The target is CcdB from Providencia, the toxin of a type II toxin-antitoxin system.

Target sequence: MQFIVYEYKRASHYKMFVDVQSDIVDTPGRRMVIPLIESHKLSEKVSHSLFPVVNINGNDYRVMTTELTSVAETVMGDISADIIADTDSIKNAINLMFWGV

The starting design is an 80-residue minibinder that meets the target with two helices.

Starting sequence: HLTPEEEAELELELELSEVLREFMREASAAFHKAEAKHDEAEARGGSDEEMDEINAEMFREMAKGRARYHRKVAEIYARQ

In silico complex, binder last:
Amino acid sequence: MQFIVYEYKRASHYKMFVDVQSDIVDTPGRRMVIPLIESHKLSEKVSHSLFPVVNINGNDYRVMTTELTSVAETVMGDISADIIADTDSIKNAINLMFWGV
Amino acid sequence: HLTPEEEAELELELELSEVLREFMREASAAFHKAEAKHDEAEARGGSDEEMDEINAEMFREMAKGRARYHRKVAEIYARQ
């Protein structure tokens, strides 16, 4: 579900990812997602416009926009959070990447 | 088995997917290069201006890749 954060079922460099797939795109068995990494693992100077900060359960994460990818639904694990409040910053980052805003 | 129409749709989808993946690889590479530069600059106390320039360089690299991506997509659709 769009803007819901899931854990990976399998070992991954990333712990979690956010589903960013639009209802316009129908891809049975797959979802477009952006991985999340703990904010302290990136320099704070890395662009916040392209890599927004989101807070999940009291911890800050970076939305790794350049790492947007497709995953099989079978690797989507437990729901960690709902970050619908961060919709605008994530959409802006995607637009910045693909369109240069 | 697929109809000729379904084969054409699949072929278009595969072409678009390949062009997108190429851009995504280029964008990811630009980010990883910038991240390494940010780490190096932070280790030696680099200025805010230096950090801004690292981000600007990343954005310039991505802009080149983005232009190629859009051109290739337009070329694919022009053949339809």

The site on the target has three main parts: a loop running from Leu42 to Phe51, a second loop from Met64 to Leu68, and a hydrophobic helical stretch from Leu96 to Trp99. No experiment stands behind the structures or binding outcomes described here; all are computed predictions. Each round makes one or more substitutions in the parent sequence, meaning the best design so far.

## Round 1: D39V

The binder bearing D39V is predicted to stick to the target better than the parent sequence. Asp39, on the binder's first helix, only grazes target Ser43, and valine makes no steady contact. However, binder Glu35 gains a hydrogen bond to the Ser43 backbone, so the benefit may be indirect: removing a nearby negative charge could help Glu35 settle against the loop. D39V is carried forward.

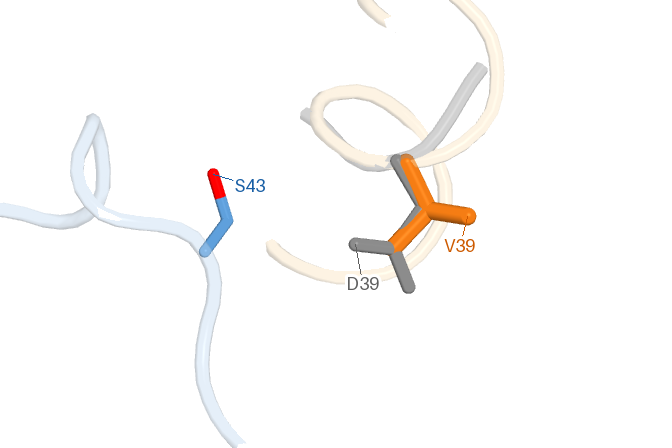
D39V beside target Ser43, with the old side chain gray, the new one orange and target residues blue, as in all the close-ups. Dashes in these pictures mark polar contacts in a single prediction; a bond that most other predictions lack is treated as absent in the text.

## Round 2: A27G

If A27G is made, the binder is expected to bind far worse. Ala27, in the first helix, lightly touches target Thr66 and Met97, and the variant has no reliable bound structure. Glycine can loosen a helix, which may matter in this parent, but such faint contacts do not explain so large a loss. The parent stays.

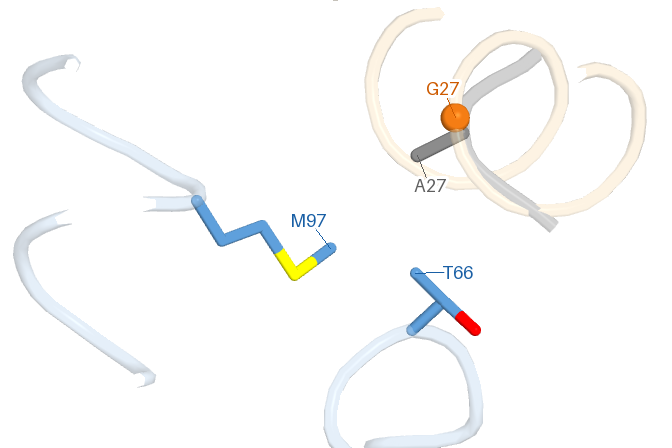
A27G laid onto the earlier design's pose, with target Thr66 and Met97.

## Round 3: F31L

The binder with F31L should bind about as avidly as the parent sequence. Phe31, in the first helix, spans target Leu42, Val46, Phe51, Met64 and Thr66, whereas the smaller leucine keeps only Phe51. Binder Leu20 also loses target Phe98. New packing of binder Ala27, Glu35 and Glu42 against target Thr66, Ser43 and Lys45, respectively, may compensate. Phe31 is retained.

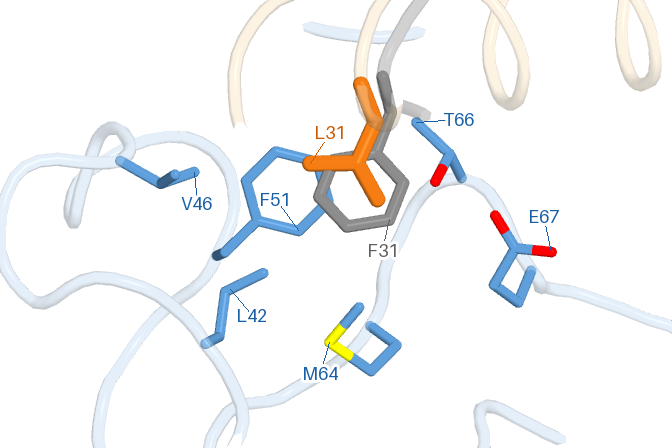
F31L among target Leu42, Val46, Phe51, Met64, Thr66 and Glu67.

## Round 4: L20E

Predicted binding after L20E is far worse than that of the parent sequence. Leu20, in the binder's first helix, rests against target Phe98, which glutamate hardly reaches. A carboxylate prefers water to an aromatic face, so the substitution probably costs useful hydrophobic cover. It is dropped.

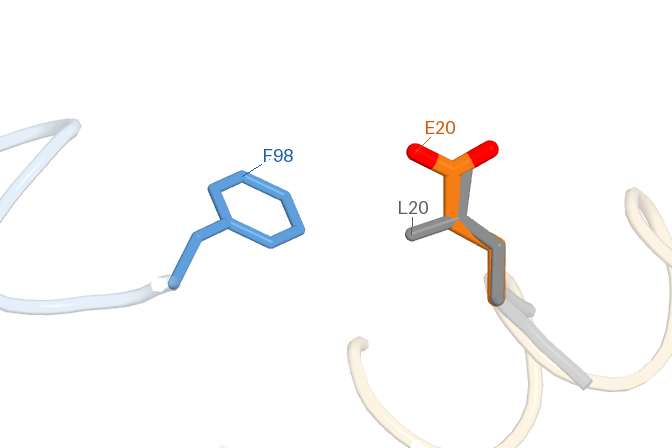
L20E next to target Phe98.

## Round 5: F31P/R66F

Versus the parent sequence, the F31P/R66F variant is probably a much weaker binder, and it yields no dependable model of the complex. In the parent, Arg66 on the second helix hydrogen-bonds to the backbone of target Met97 and lies against Phe98 and Trp99. A phenylalanine side chain cannot donate that bond, while proline at position 31 removes a broadly packed ring and tends to disrupt a helix. Either could be responsible, and neither is kept.

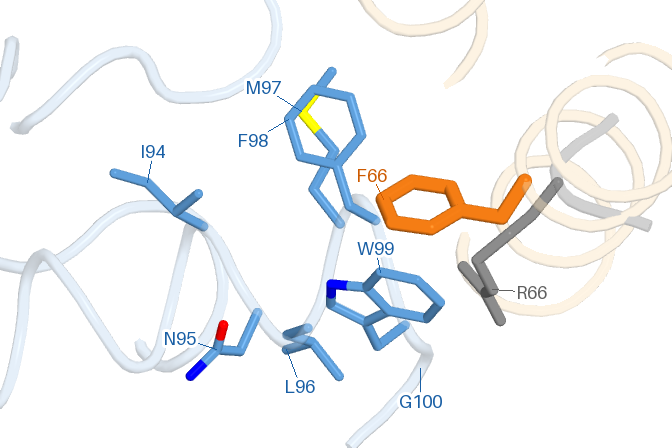
R66F laid onto the earlier design's pose, with target residues Ile94 to Gly100.

## Round 6: A27L/R66H

The binder bearing A27L/R66H is predicted to stick far less well than the parent sequence. Again, no convincing bound arrangement emerges. Leucine may be too bulky where binder Ala27 approaches target Thr66 and Met97, and histidine may be too short to reach the backbone that binder Arg66 engages. The effects cannot be separated, and both substitutions are discarded.

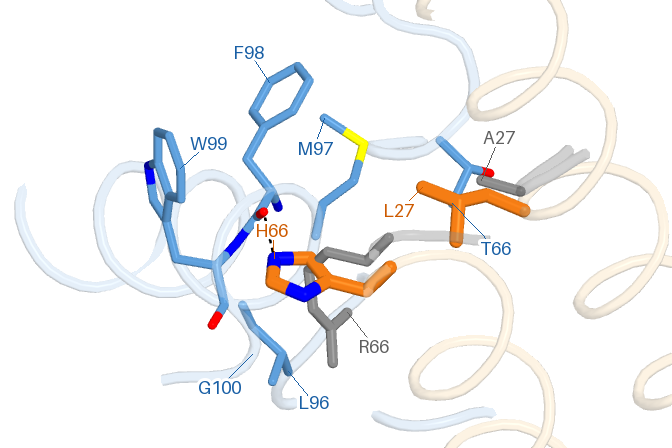
R66H and A27L with target Thr66 and Leu96 to Gly100.

## Round 7: M62I

With M62I, the binder is expected to bind better. Met62, in the second helix, packs against target Leu50 and Met97; isoleucine only brushes these and Thr66. Meanwhile, binder Ala27 comes to rest on target Thr66. The lighter contacts at position 62 do not explain the gain, though a shorter hydrophobic side chain may let the neighboring helix sit closer. M62I joins the parent sequence.

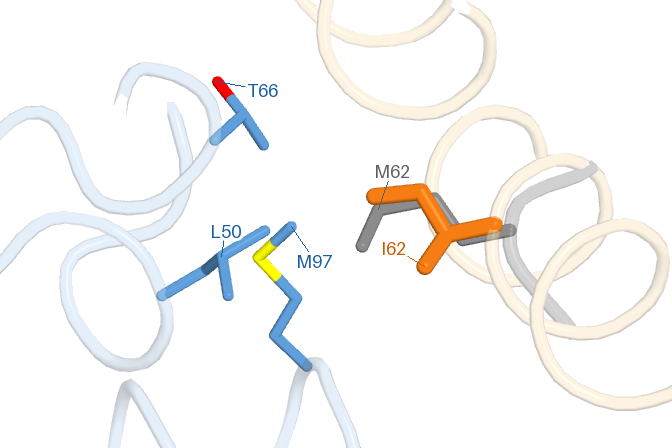
M62I near target Leu50, Thr66 and Met97.

## Round 8: F59L

The F59L binder should hold the target about as avidly as the parent sequence does. Phe59, in the second helix, covers target Ser47, Leu50 and Leu96, while leucine retains only Leu96. This suggests that a smaller hydrophobic group suffices here. With no gain, Phe59 stays.

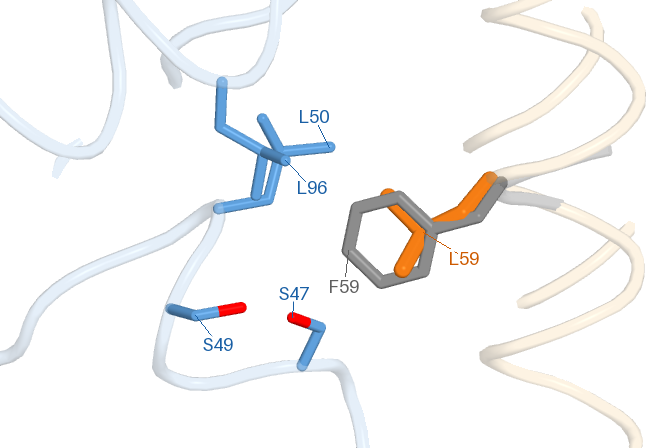
F59L with target Ser47, Ser49, Leu50 and Leu96.

## Round 9: E35M

After E35M, computed binding is far worse than that of the parent sequence. Methionine preserves the packing of binder Glu35 against target Leu42 but loses the hydrogen bond to the Ser43 backbone. The loop therefore seems to need a polar partner here as well as a nonpolar surface. The substitution is set aside.

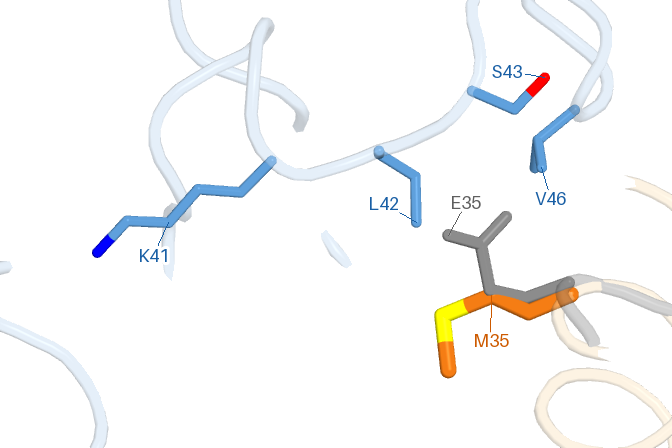
E35M beside target Lys41, Leu42, Ser43 and Val46.

## Round 10: F23M

Compared with the parent sequence, the F23M variant is probably the weaker binder. Phe23, in the first helix, lies against both target Met97 and Phe98; methionine holds only Phe98. A broad, rigid ring apparently covers this hydrophobic patch better than a flexible chain. Phe23 remains.

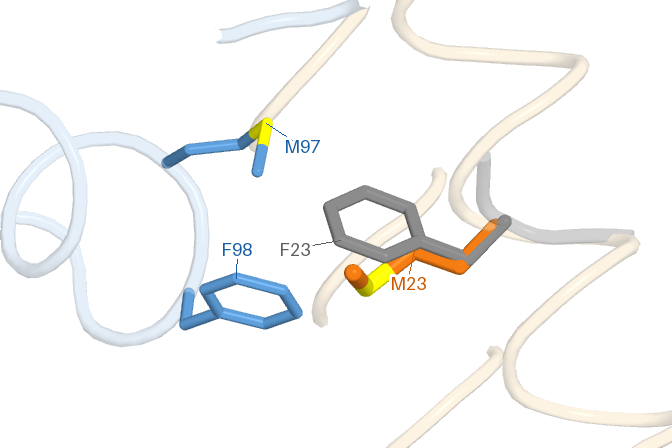
F23M against target Met97 and Phe98.

## Round 11: I62T

The binder carrying I62T is predicted to stick much more weakly than the parent sequence. Binder Ile62 skims target Leu50, Thr66 and Met97, but threonine keeps only a faint touch on Met97. Both side chains are beta-branched, so the likely problem is reduced bulk and a hydroxyl in largely nonpolar surroundings. Ile62 is kept.

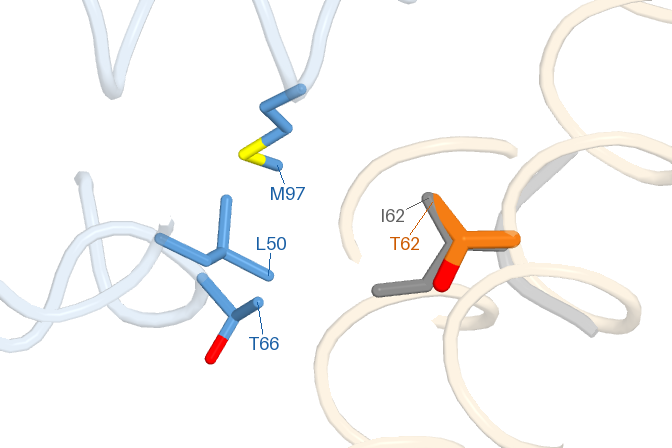
I62T near target Leu50, Thr66 and Met97.

## Round 12: R66Y/H70V

If R66Y/H70V is introduced, the binder is expected to bind far worse, and its position on the target becomes uncertain. In the parent's second helix, Arg66 hydrogen-bonds to the backbone of target Leu96 and Met97, His70 does so to that of Phe98, and both lean on Trp99. The valine side chain cannot hydrogen-bond, and tyrosine is a poor mimic of arginine. Losing either anchor might account for the result. The parent is unchanged.

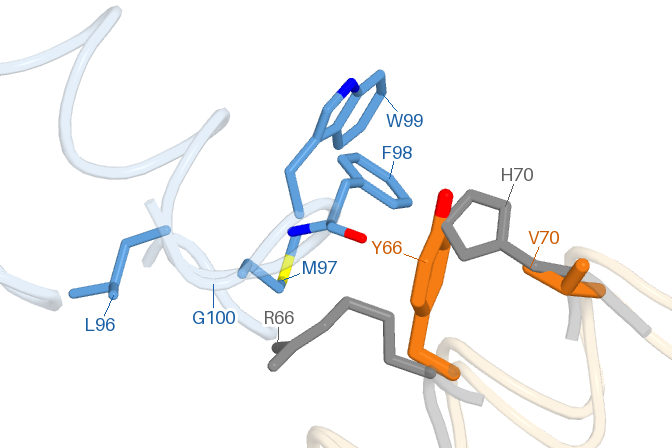
R66Y and H70V with target Leu96 to Gly100.

## Round 13: F23V

The binder with F23V should bind far less avidly than the parent sequence. No trustworthy complex is obtained. Valine is probably too short to replace the ring of binder Phe23 over target Met97 and Phe98, and it also favors helices less. The predicted loss exceeds that with the longer methionine, and Phe23 stays.

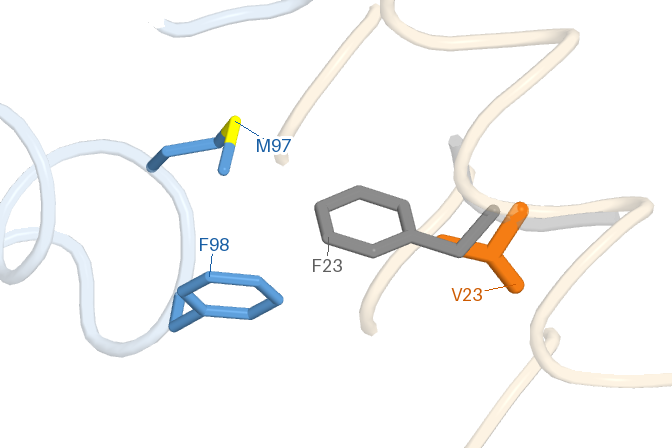
F23V with target Met97 and Phe98.

## Round 14: A27G/E35Q

Modelled binding after A27G/E35Q is better than that of the parent sequence. Binder Gln35 keeps the glutamate's packing on target Leu42 and its hydrogen bond to the Ser43 backbone, and adds Val46. Binder Gly27 only grazes target Thr66, where alanine packed, and Met97. Elsewhere, binder His38, Ile62 and Tyr69 gain packing on target Ser43, Met97 and Phe98, respectively, while binder Met24 loses Phe98.

A27G alone fares badly in round 2, but that variant has Glu35 and Met62, so its effect evidently depends on context. Neither substitution can be credited separately, and both are carried forward.

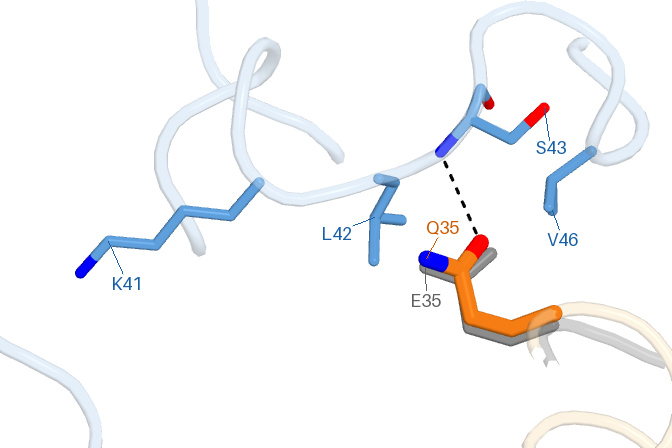
E35Q beside target Lys41, Leu42, Ser43 and Val46.

## Round 15: M51S

Against the parent sequence, the M51S variant is probably an equally good binder. Serine, like Met51 in the second helix, packs against target Lys45, although binder Phe31 loses target Thr66. A long hydrophobic side chain seems unnecessary here. Met51 is retained.

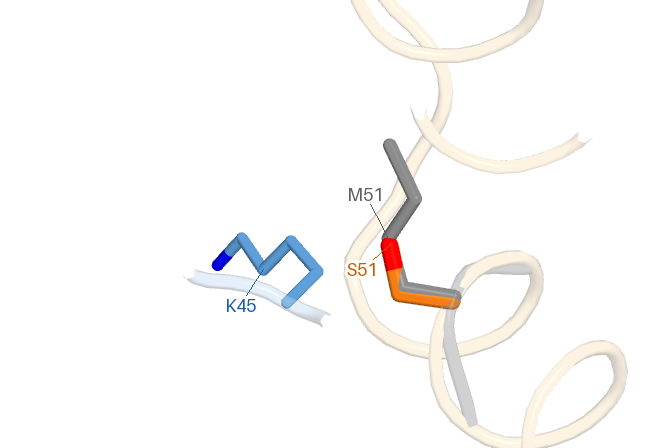
M51S next to target Lys45.

## Round 16: E11Q

The binder bearing E11Q is predicted to stick about as well as the parent sequence. Neither glutamate nor glutamine at this first-helix position makes steady contact with the target, which plausibly explains why removing the charge matters little. The substitution is not adopted.

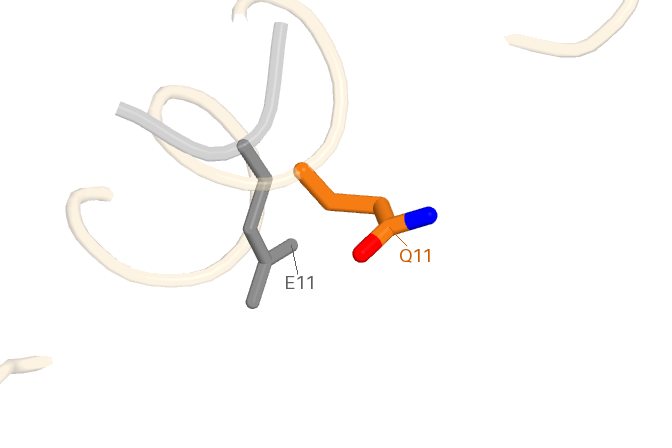
E11Q, with no target residue close enough to be drawn.

## What the target wants from a binder

The best design comes from round 14 and carries A27G/E35Q/D39V/M62I. It is predicted to bind far better than the starting design, with a confidently modelled interface.

Final sequence: HLTPEEEAELELELELSEVLREFMREGSAAFHKAQAKHVEAEARGGSDEEMDEINAEMFREIAKGRARYHRKVAEIYARQ

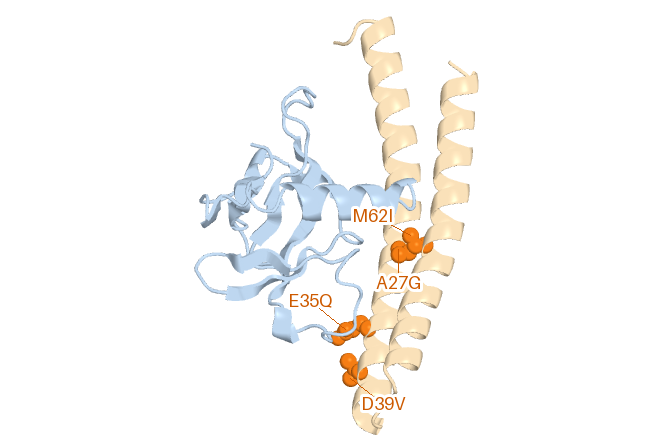
The whole final complex, with the target pale blue, the binder pale orange and the side chains that differ from the start as orange spheres.

Over target Met97 and Phe98, the predictions favor hydrophobic cover: leucine at binder position 20, phenylalanine at 23 and isoleucine at 62. Binder Arg66 and His70 bond to the backbone of the same target helix and appear worth keeping, although neither is changed on its own.

At the target loop around Ser43, the predictions favor a hydrogen-bonding side chain at binder position 35 and valine over aspartate at 39. Binder Phe31 and Phe59 pack broadly, yet each tolerates leucine, and position 51 accepts serine. Position 27 appears best kept small, with glycine favored only in the company of Gln35 and Ile62. Binder Ser28, Glu42, Asp48 and Asn55 supply further polar links whose importance is untested.

The changes to avoid, according to the predictions, are a negative charge at binder position 20, a smaller side chain at 23, a small polar one at 62, and a nonpolar one at 35 that gives up the bond to the target's backbone.